The target is RNA polymerase sigma-70 factor, ECF subfamily, from Sphingobacteriaceae.

Target sequence: MLNFPPANMTDYAQYDDTQLVELLQKRDTLAYTEIYTRFWPTLFRHALRMLRDEDDATDVVQDIFVVLWEKAAALNLSGSLAGYLYRATRNRVIDRIARHKLEQQYLNSLEDYLKQGAPLADEALIASELAQRIEMEVAKLPKKMQRIFSMRQEAQHSYREIAESIGTTEGNVKKQLYNAMKLMKSKFHVLFLMGLWYVLIFLYRHFF

Starting minibinder: SKEELIKTLRADIKIILALIRVARFLYRISKETADNPEAREIRKELEEKLDIAEKVLKILEEKLREAES

Modelled complex:
Amino acid sequence: MLNFPPANMTDYAQYDDTQLVELLQKRDTLAYTEIYTRFWPTLFRHALRMLRDEDDATDVVQDIFVVLWEKAAALNLSGSLAGYLYRATRNRVIDRIARHKLEQQYLNSLEDYLKQGAPLADEALIASELAQRIEMEVAKLPKKMQRIFSMRQEAQHSYREIAESIGTTEGNVKKQLYNAMKLMKSKFHVLFLMGLWYVLIFLYRHFF
Amino acid sequence: SKEELIKTLRADIKIILALIRVARFLYRISKETADNPEAREIRKELEEKLDIAEKVLKILEEKLREAES
Repeated sequence: MLNFPPANMTDYAQYDDTQLVELLQKRDTLAYTEIYTRFWPTLFRHALRMLRDEDDATDVVQDIFVVLWEKAAALNLSGSLAGYLYRATRNRVIDRIARHKLEQQYLNSLEDYLKQGAPLADEALIASELAQRIEMEVAKLPKKMQRIFSMRQEAQHSYREIAESIGTTEGNVKKQLYNAMKLMKSKFHVLFLMGLWYVLIFLYRHFF
Repeated sequence: SKEELIKTLRADIKIILALIRVARFLYRISKETADNPEAREIRKELEEKLDIAEKVLKILEEKLREAES
């Protein structure tokens, strides 16, 4: 069916979207990498225009590609790959906006807890709910990064091998991952300060 | 109550452990992907967060042991 040239993977750039989708359905990581490279900048600009926040825009686009890989074998496109990715981006952006409002309500509740102090019985309930919420948000960060690294591990290819396969440098592949890590670190910084301050104020009020 | 204090301490410990795990993961990714002044500064910041969090964890564990005794 498909006639792939040997080891030199620069020919993936020559495949049209339909060919890349067929390869993706067979869990071809090089086709996935080509789709990522081809569409990432455009989807990011689209998400950024709607969200006005680089961290959120990166998260949305990363999530879309993680889902694309997870559902690759069952993928059944009635239209173009580009159309699918744009609709997924728009839908994820809308969900992100709604979730962001809920996160703001949660942050306000945490701020009120830090300012007021509650009786120990109420504190235990509030702490359990806040700990669960903070733990859920913190767990999302390593999950997204783990999914990026699992693409590398499932392919059983080093960064150098991935770079050779898509006709770029190891440095460029690492640069993309570094930028994703940097944005996730920025979100982590806020969660770390909130979690740390909650625990420190608790310790001060009850022990110091 | 003593029971509620213990529950709250355990929840706090879980929070700090999750933060440590994420910081260690981000540190590893930074180390694997870049070695430039910005990346080294990021790693330094993560090391500082880890140092603080590990100290807080020790305090929480000490207070939990005291509350359980």

Every structure and binding outcome described here is a computational prediction, not a measurement.

## Candidate 1

With I59→L + K63→R, predicted binding is about the same as for the starting design, which remains the reference, the best design so far and the basis for the next changes. In the binder's second helix, leucine meets target L203 just as its isomer does. R63 keeps the positive charge and the contact with target F207, but lets go of F208.

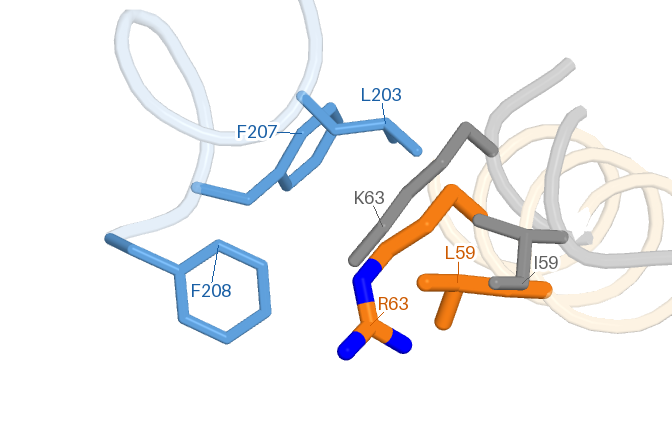
I59→L and K63→R beside target L203, F207 and F208, with old side chains gray, new ones orange and target residues blue. Here and below, any dashes link polar atoms that lie close in one sampled model; the description keeps to bonds found in a majority of the models.

## Candidate 2

A11→W + L19→M gives a comparable predicted binder and is not kept. In the first helix, A11 only grazes target A131, whereas the large tryptophan lies against target E123 and I126. M19 retains leucine's contacts with target F188, F192 and G195 and adds L196. Touching more of the target does not automatically improve a design.

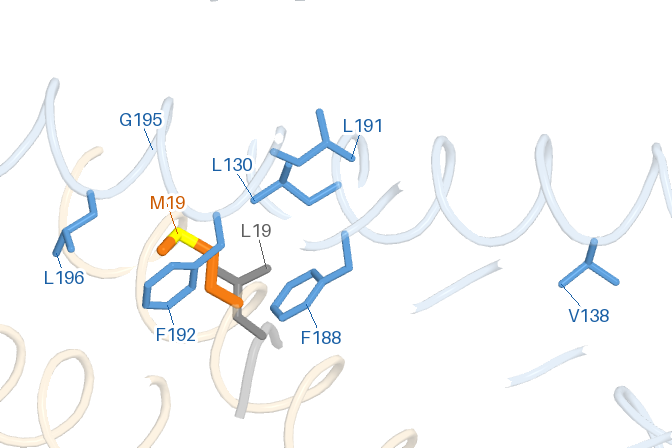
L19→M among target F188, F192, G195 and L196.

## Candidate 3

The candidate carrying E4→D + E38→F + L46→Y + K49→H is a poorer predicted binder than the reference. Binder E38 makes a hydrogen bond to target Y178 and a salt bridge to K182; phenylalanine packs nearby but can make neither. H49 loses lysine's hydrogen bond to target H189, while D4 and Y46 switch packing partners. The missing polar bonds are a plausible cause.

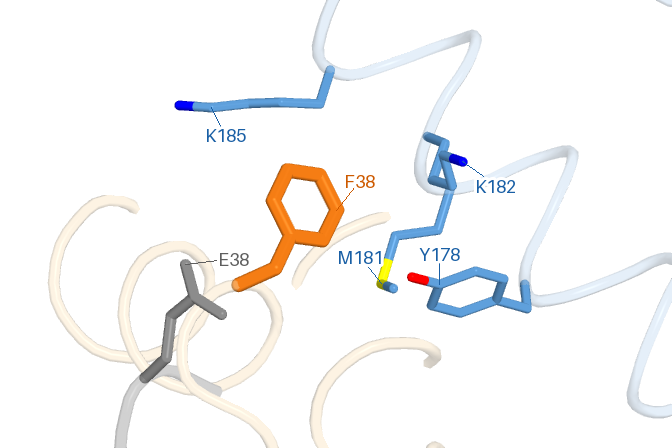
E38→F near target Y178, M181, K182 and K185, with the old binder laid onto the new pose.

## Candidate 4

I42→M + K49→L makes a poorer predicted binder. In the second helix, M42 touches the same target residues as isoleucine: M181, K182 and K185. L49 stays against target F192 but has no amino group to bond with H189. That loss is the more visible explanation, though a cost from the flexible methionine cannot be excluded.

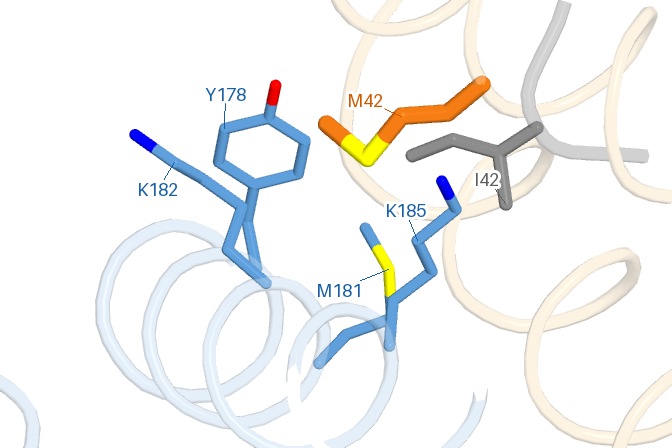
I42→M beside target Y178, M181, K182 and K185.

## Candidate 5

After T8→I + S30→A, the design is an equivalent predicted binder, and the reference stands. I8 keeps threonine's contact with target F202 and also reaches L120, E123 and A124, to no evident benefit. A30 rests on target M181 as serine does, suggesting that the hydroxyl is dispensable.

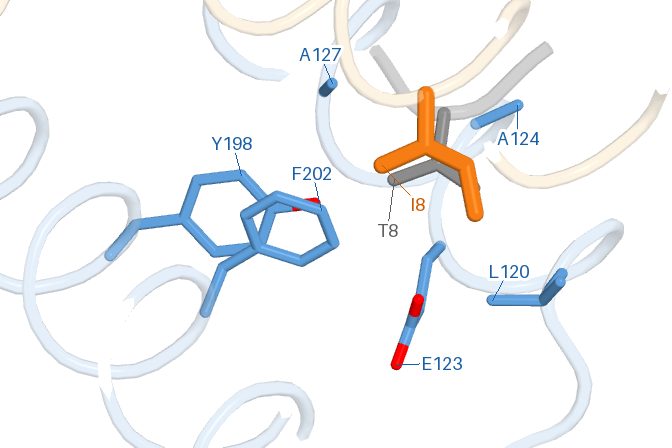
T8→I with target L120, E123, A124 and F202.

## Candidate 6

E32→L + I52→K yields a poorer predicted binder. Where E32 only brushes the target, L32 packs against its R152 and forms a backbone hydrogen bond to Y159. K52, however, largely gives up isoleucine's contact with target L196, and binder A34 and A39 no longer pack against target Y178. Placing a charge beside a nonpolar patch may contribute.

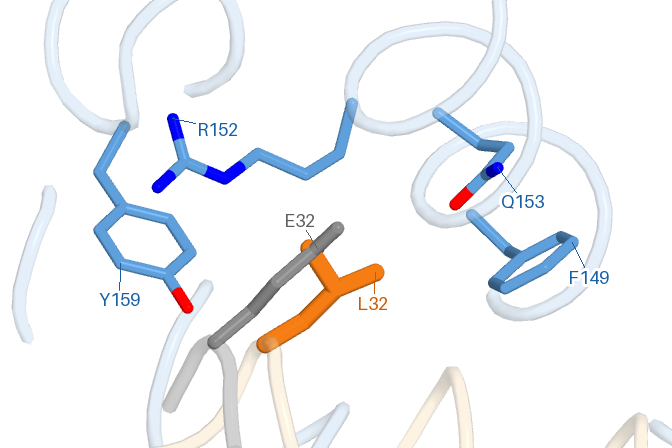
E32→L facing target F149, R152, Q153 and Y159.

## Candidate 7

Together, L9→F + I16→V + L19→V + K49→F produce a much poorer predicted binder. The binder shifts on the target. V16 still meets target V199, but F9 loses target F207, V19 loses target F188 and G195, and F49 trades the bond to target H189 for contact with L196. Binder A23 and L26 also leave F188, so the damage appears spread across the interface.

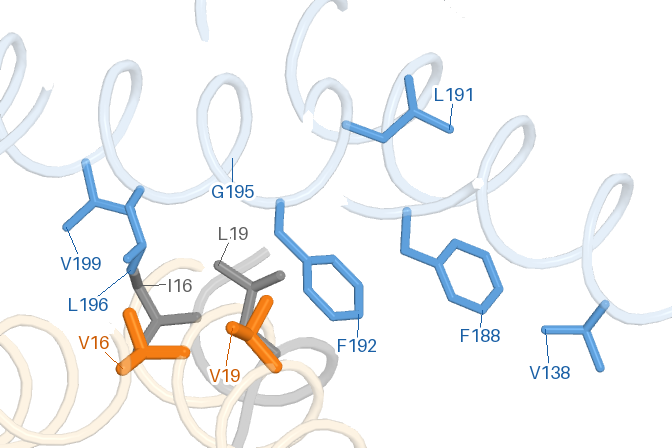
L19→V and I16→V near target F188, F192, G195 and V199.

## Candidate 8

L19→N + I29→T leaves predicted binding essentially unchanged, and neither change is adopted. The polar N19 keeps only target F192 of leucine's partners, and T29 exchanges target F149 for L177 while holding M181. New contacts near the binder's N-terminus, including a hydrogen bond from T8 to the backbone of target L120, may compensate. Reduced packing at position 19 thus seems insufficient to explain candidate 7.

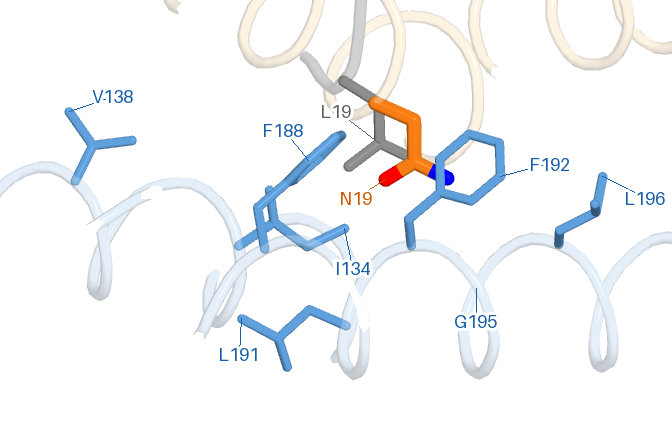
L19→N amid target F188, F192 and G195.

## Candidate 9

The pair D12→N + V22→T gives neither a better nor a poorer predicted binder, so the reference stays. N12 sheds a negative charge and still lies against target V199 and F202. Threonine, close to valine in size and shape, keeps target F188 and touches V138 in place of P142.

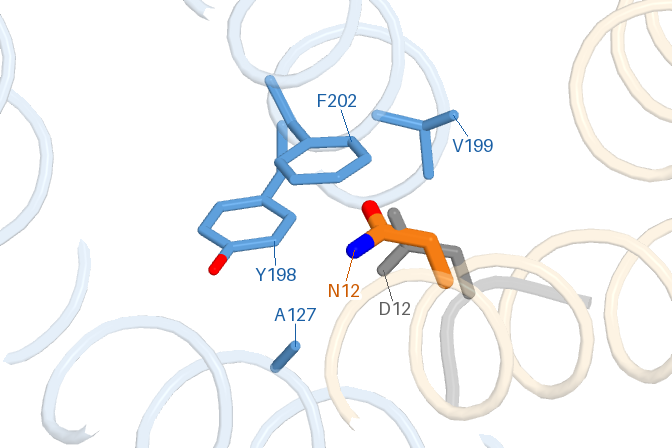
D12→N next to target Y198, V199 and F202.

## Candidate 10

With T8→A + V22→F, the design is a better predicted binder and becomes the reference. V22 touches target P142 and F188, whereas the phenylalanine ring reaches a hydrophobic cluster formed by target I134, F149, M184 and F188. A8 keeps target F202 and adds E123. Filling the cluster with an aromatic side chain is the likelier source of the gain, although the two changes are not tested separately.

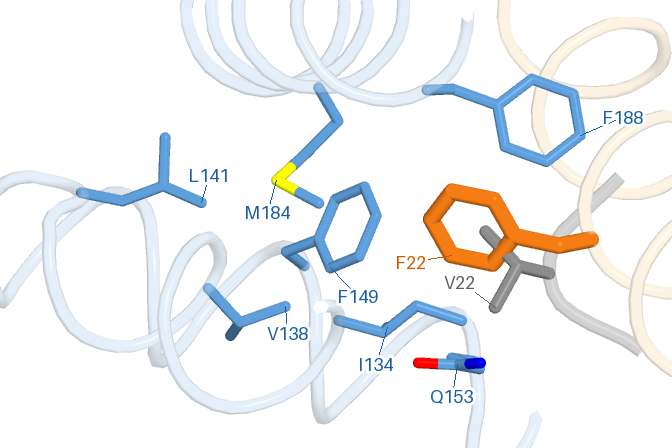
V22→F among target I134, F149, M184 and F188.

## Candidate 11

L26→M + A34→L + L46→A + K49→L results in a much poorer predicted binder. In the new reference, binder L26 nestles among target F149, M181, M184, K185 and F188; methionine retains only K185. The short A46 loses target F188, and L49 loses both F188 and the bond to H189, while L34 in the loop stays on target Y178. Binder F22 also parts from F149, which points to a general loosening of the central packing.

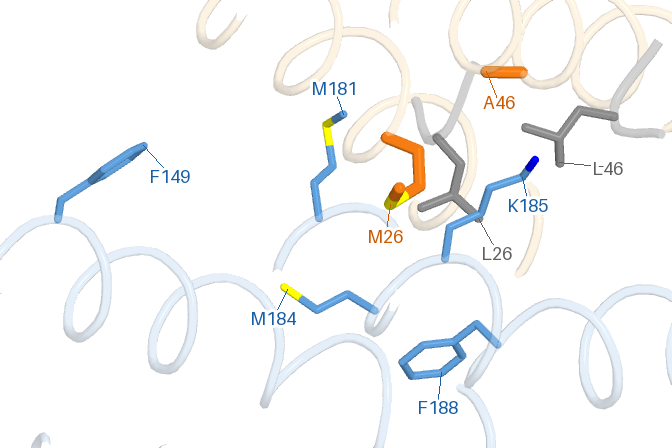
L26→M and L46→A with target F149, M181, M184, K185 and F188.

## Candidate 12

Introducing E38→I + V56→F makes the design a poorer predicted binder. F56 extends valine's contact with target L196 to V199 and L200. I38 touches target Y178 but cannot supply glutamate's hydrogen bond to it or the salt bridge to K182, and binder F22 loses target I134 and F149. The added nonpolar contact apparently fails to repay these losses.

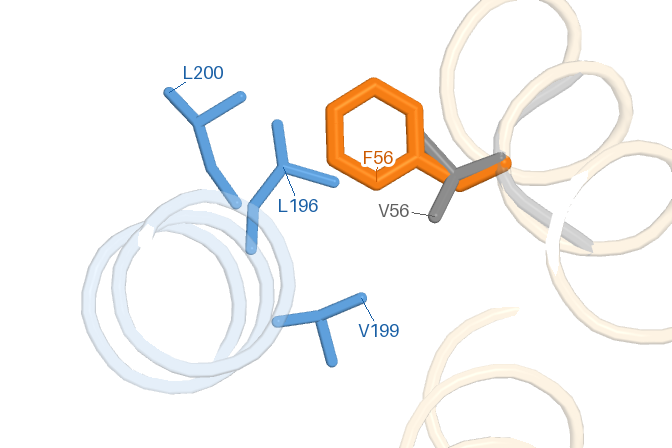
V56→F near target L196, V199 and L200, with the old binder laid onto the new pose.

## Candidate 13

A11→G + D12→N gives a better predicted binder, and both changes pass into the reference. Lacking alanine's methyl group, G11 only skims target E123, while binder I15 gains target E123 and I126. N12 keeps target V199 and F202. Glycine may make room for closer packing, and a neutral amide may suit these nonpolar neighbours better than aspartate. Yet D12→N brings no gain in candidate 9, so any benefit from it seems to depend on context.

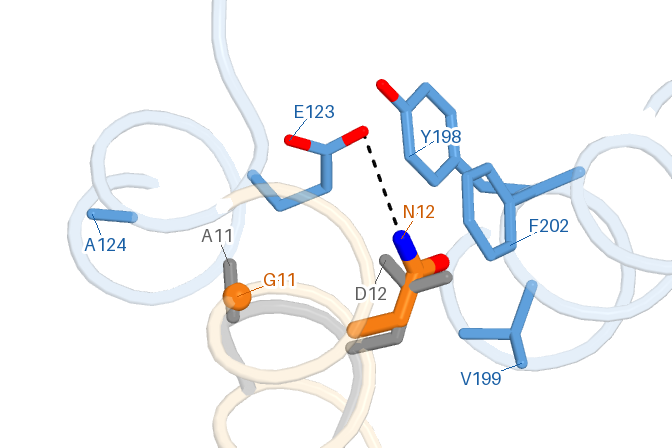
A11→G and D12→N beside target E123, A124, V199 and F202.

## Candidate 14

The combination K14→R + F22→L + A23→K + K63→R is a much poorer predicted binder. Unlike the loosely placed K14, R14 forms a hydrogen bond to target S128 and a salt bridge to E135, and R63 keeps target F207. But L22 exchanges target I134, F149 and M184 for V138 and L141, and K23 brings a charge against target F192 where alanine meets F188. Disturbing the hydrophobic centre probably outweighs the new polar bonds.

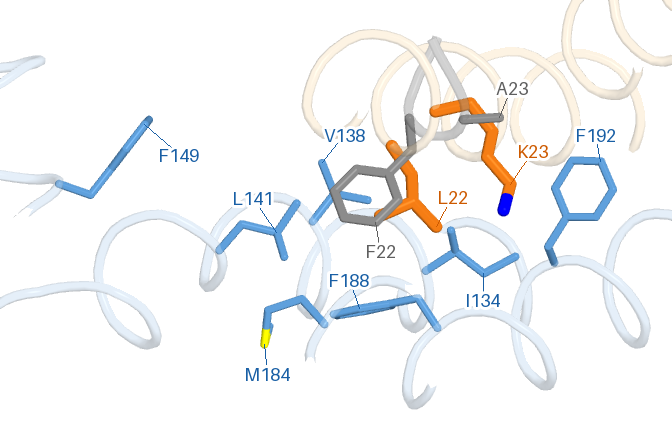
F22→L and A23→K among target I134, F149, M184, F188 and F192.

## Candidate 15

K14→E + F25→E turns the reference into a much poorer predicted binder and is discarded. Position 14 has little target contact with either side chain. The ring of F25, by contrast, spans target F149, R152 and Q153, and glutamate keeps only F149, forming no salt bridge with the arginine. This patch seems to favor a broad flat surface, though the charge reversal at 14 may also matter.

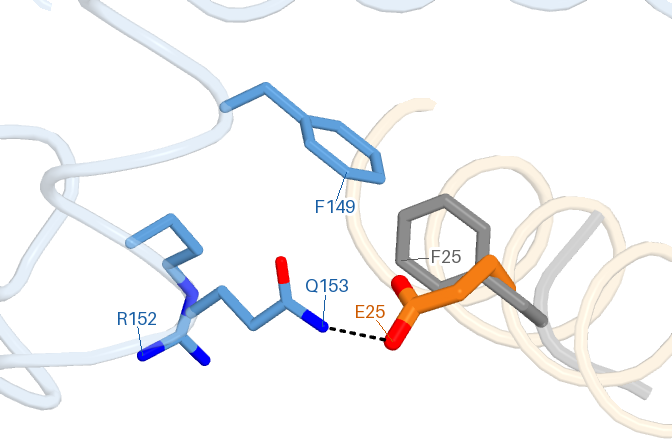
F25→E facing target F149, R152 and Q153.

## Candidate 16

Carrying R10→K + I16→M + A18→I + A34→S, the candidate is a better predicted binder and takes over as the reference. A18 has no stable partner, whereas the larger isoleucine reaches target A127, L130 and A131, a nonpolar stretch of helix. M16 and S34 preserve contacts with target V199 and Y178 respectively, and position 10 stays off the interface. I18 offers the clearest explanation, but its effect is not isolated.

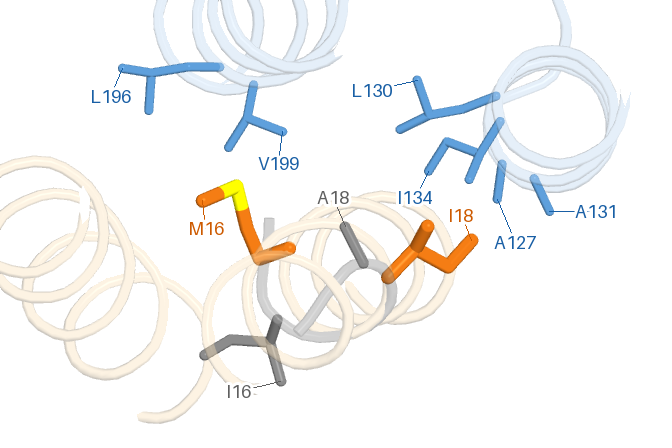
A18→I and I16→M with target A127, L130, A131 and V199.

## Candidate 17

F22→I + I42→M makes a poorer predicted binder. I22 holds target F188 and picks up V138, but loses I134, F149 and M184, much as leucine does in candidate 14. M42 keeps isoleucine's partners and adds target Y178. Removal of the ring is the likely cause, although M42 also appears in the poorer candidate 4.

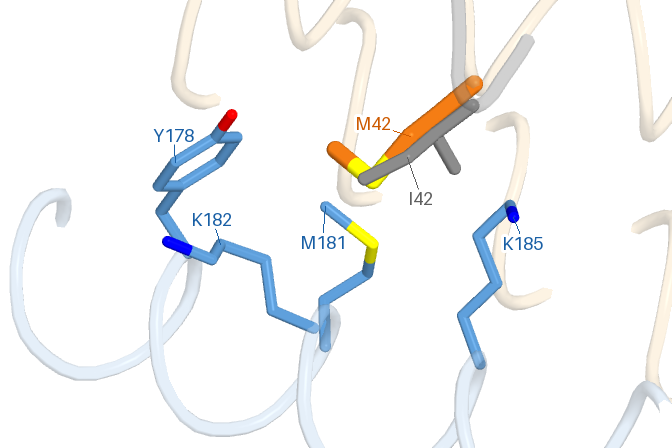
I42→M against target Y178, M181, K182 and K185.

## The final design

Candidate 16 is the best design overall and a much better predicted binder than the start. It carries T8→A + R10→K + A11→G + D12→N + I16→M + A18→I + V22→F + A34→S.

Final sequence: SKEELIKALKGNIKIMLILIRFARFLYRISKETSDNPEAREIRKELEEKLDIAEKVLKILEEKLREAES

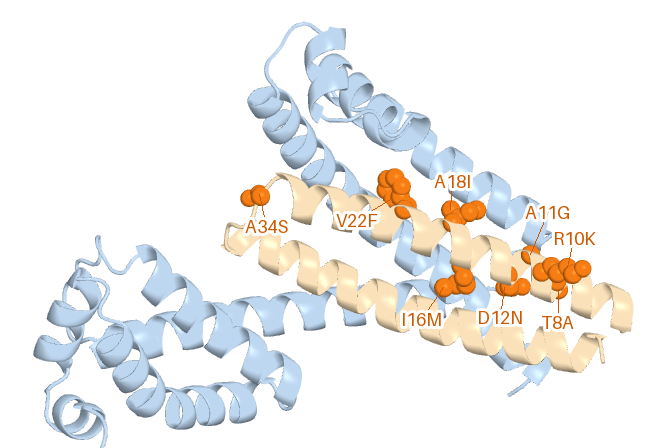
The final complex, with the target pale blue, the binder pale orange and side chains that differ from the start as orange spheres.

The predictions favor a long hydrophobic binder face with an aromatic centre: F22 in the target's I134, F149, M184 and F188 cluster, F25 across target F149, R152 and Q153, and L26 packed alongside. Aliphatic I15 and I18 cover the target helix around A127, with a tiny residue at 11 and a neutral one at 12 favored as a pair. Binder L5, L9, I52, I59 and L60 extend the nonpolar contact along the target from L196 to F207.

Polar partners in the second helix complete the interface: an acidic E38 for target Y178 and K182, E45 for target K185, and K49 as a hydrogen-bond donor to target H189. Every candidate replacing E38 or K49 is a poorer predicted binder, though always with other changes present.

Binder positions 8, 19 and 30 appear more tolerant. The predictions argue against trading the bonds at 38 and 49 for nonpolar bulk, removing the rings at 22 and 25, or putting charges at 23, 25 and 52. Added size seems useful where it fills a hydrophobic gap and leaves the central contacts intact.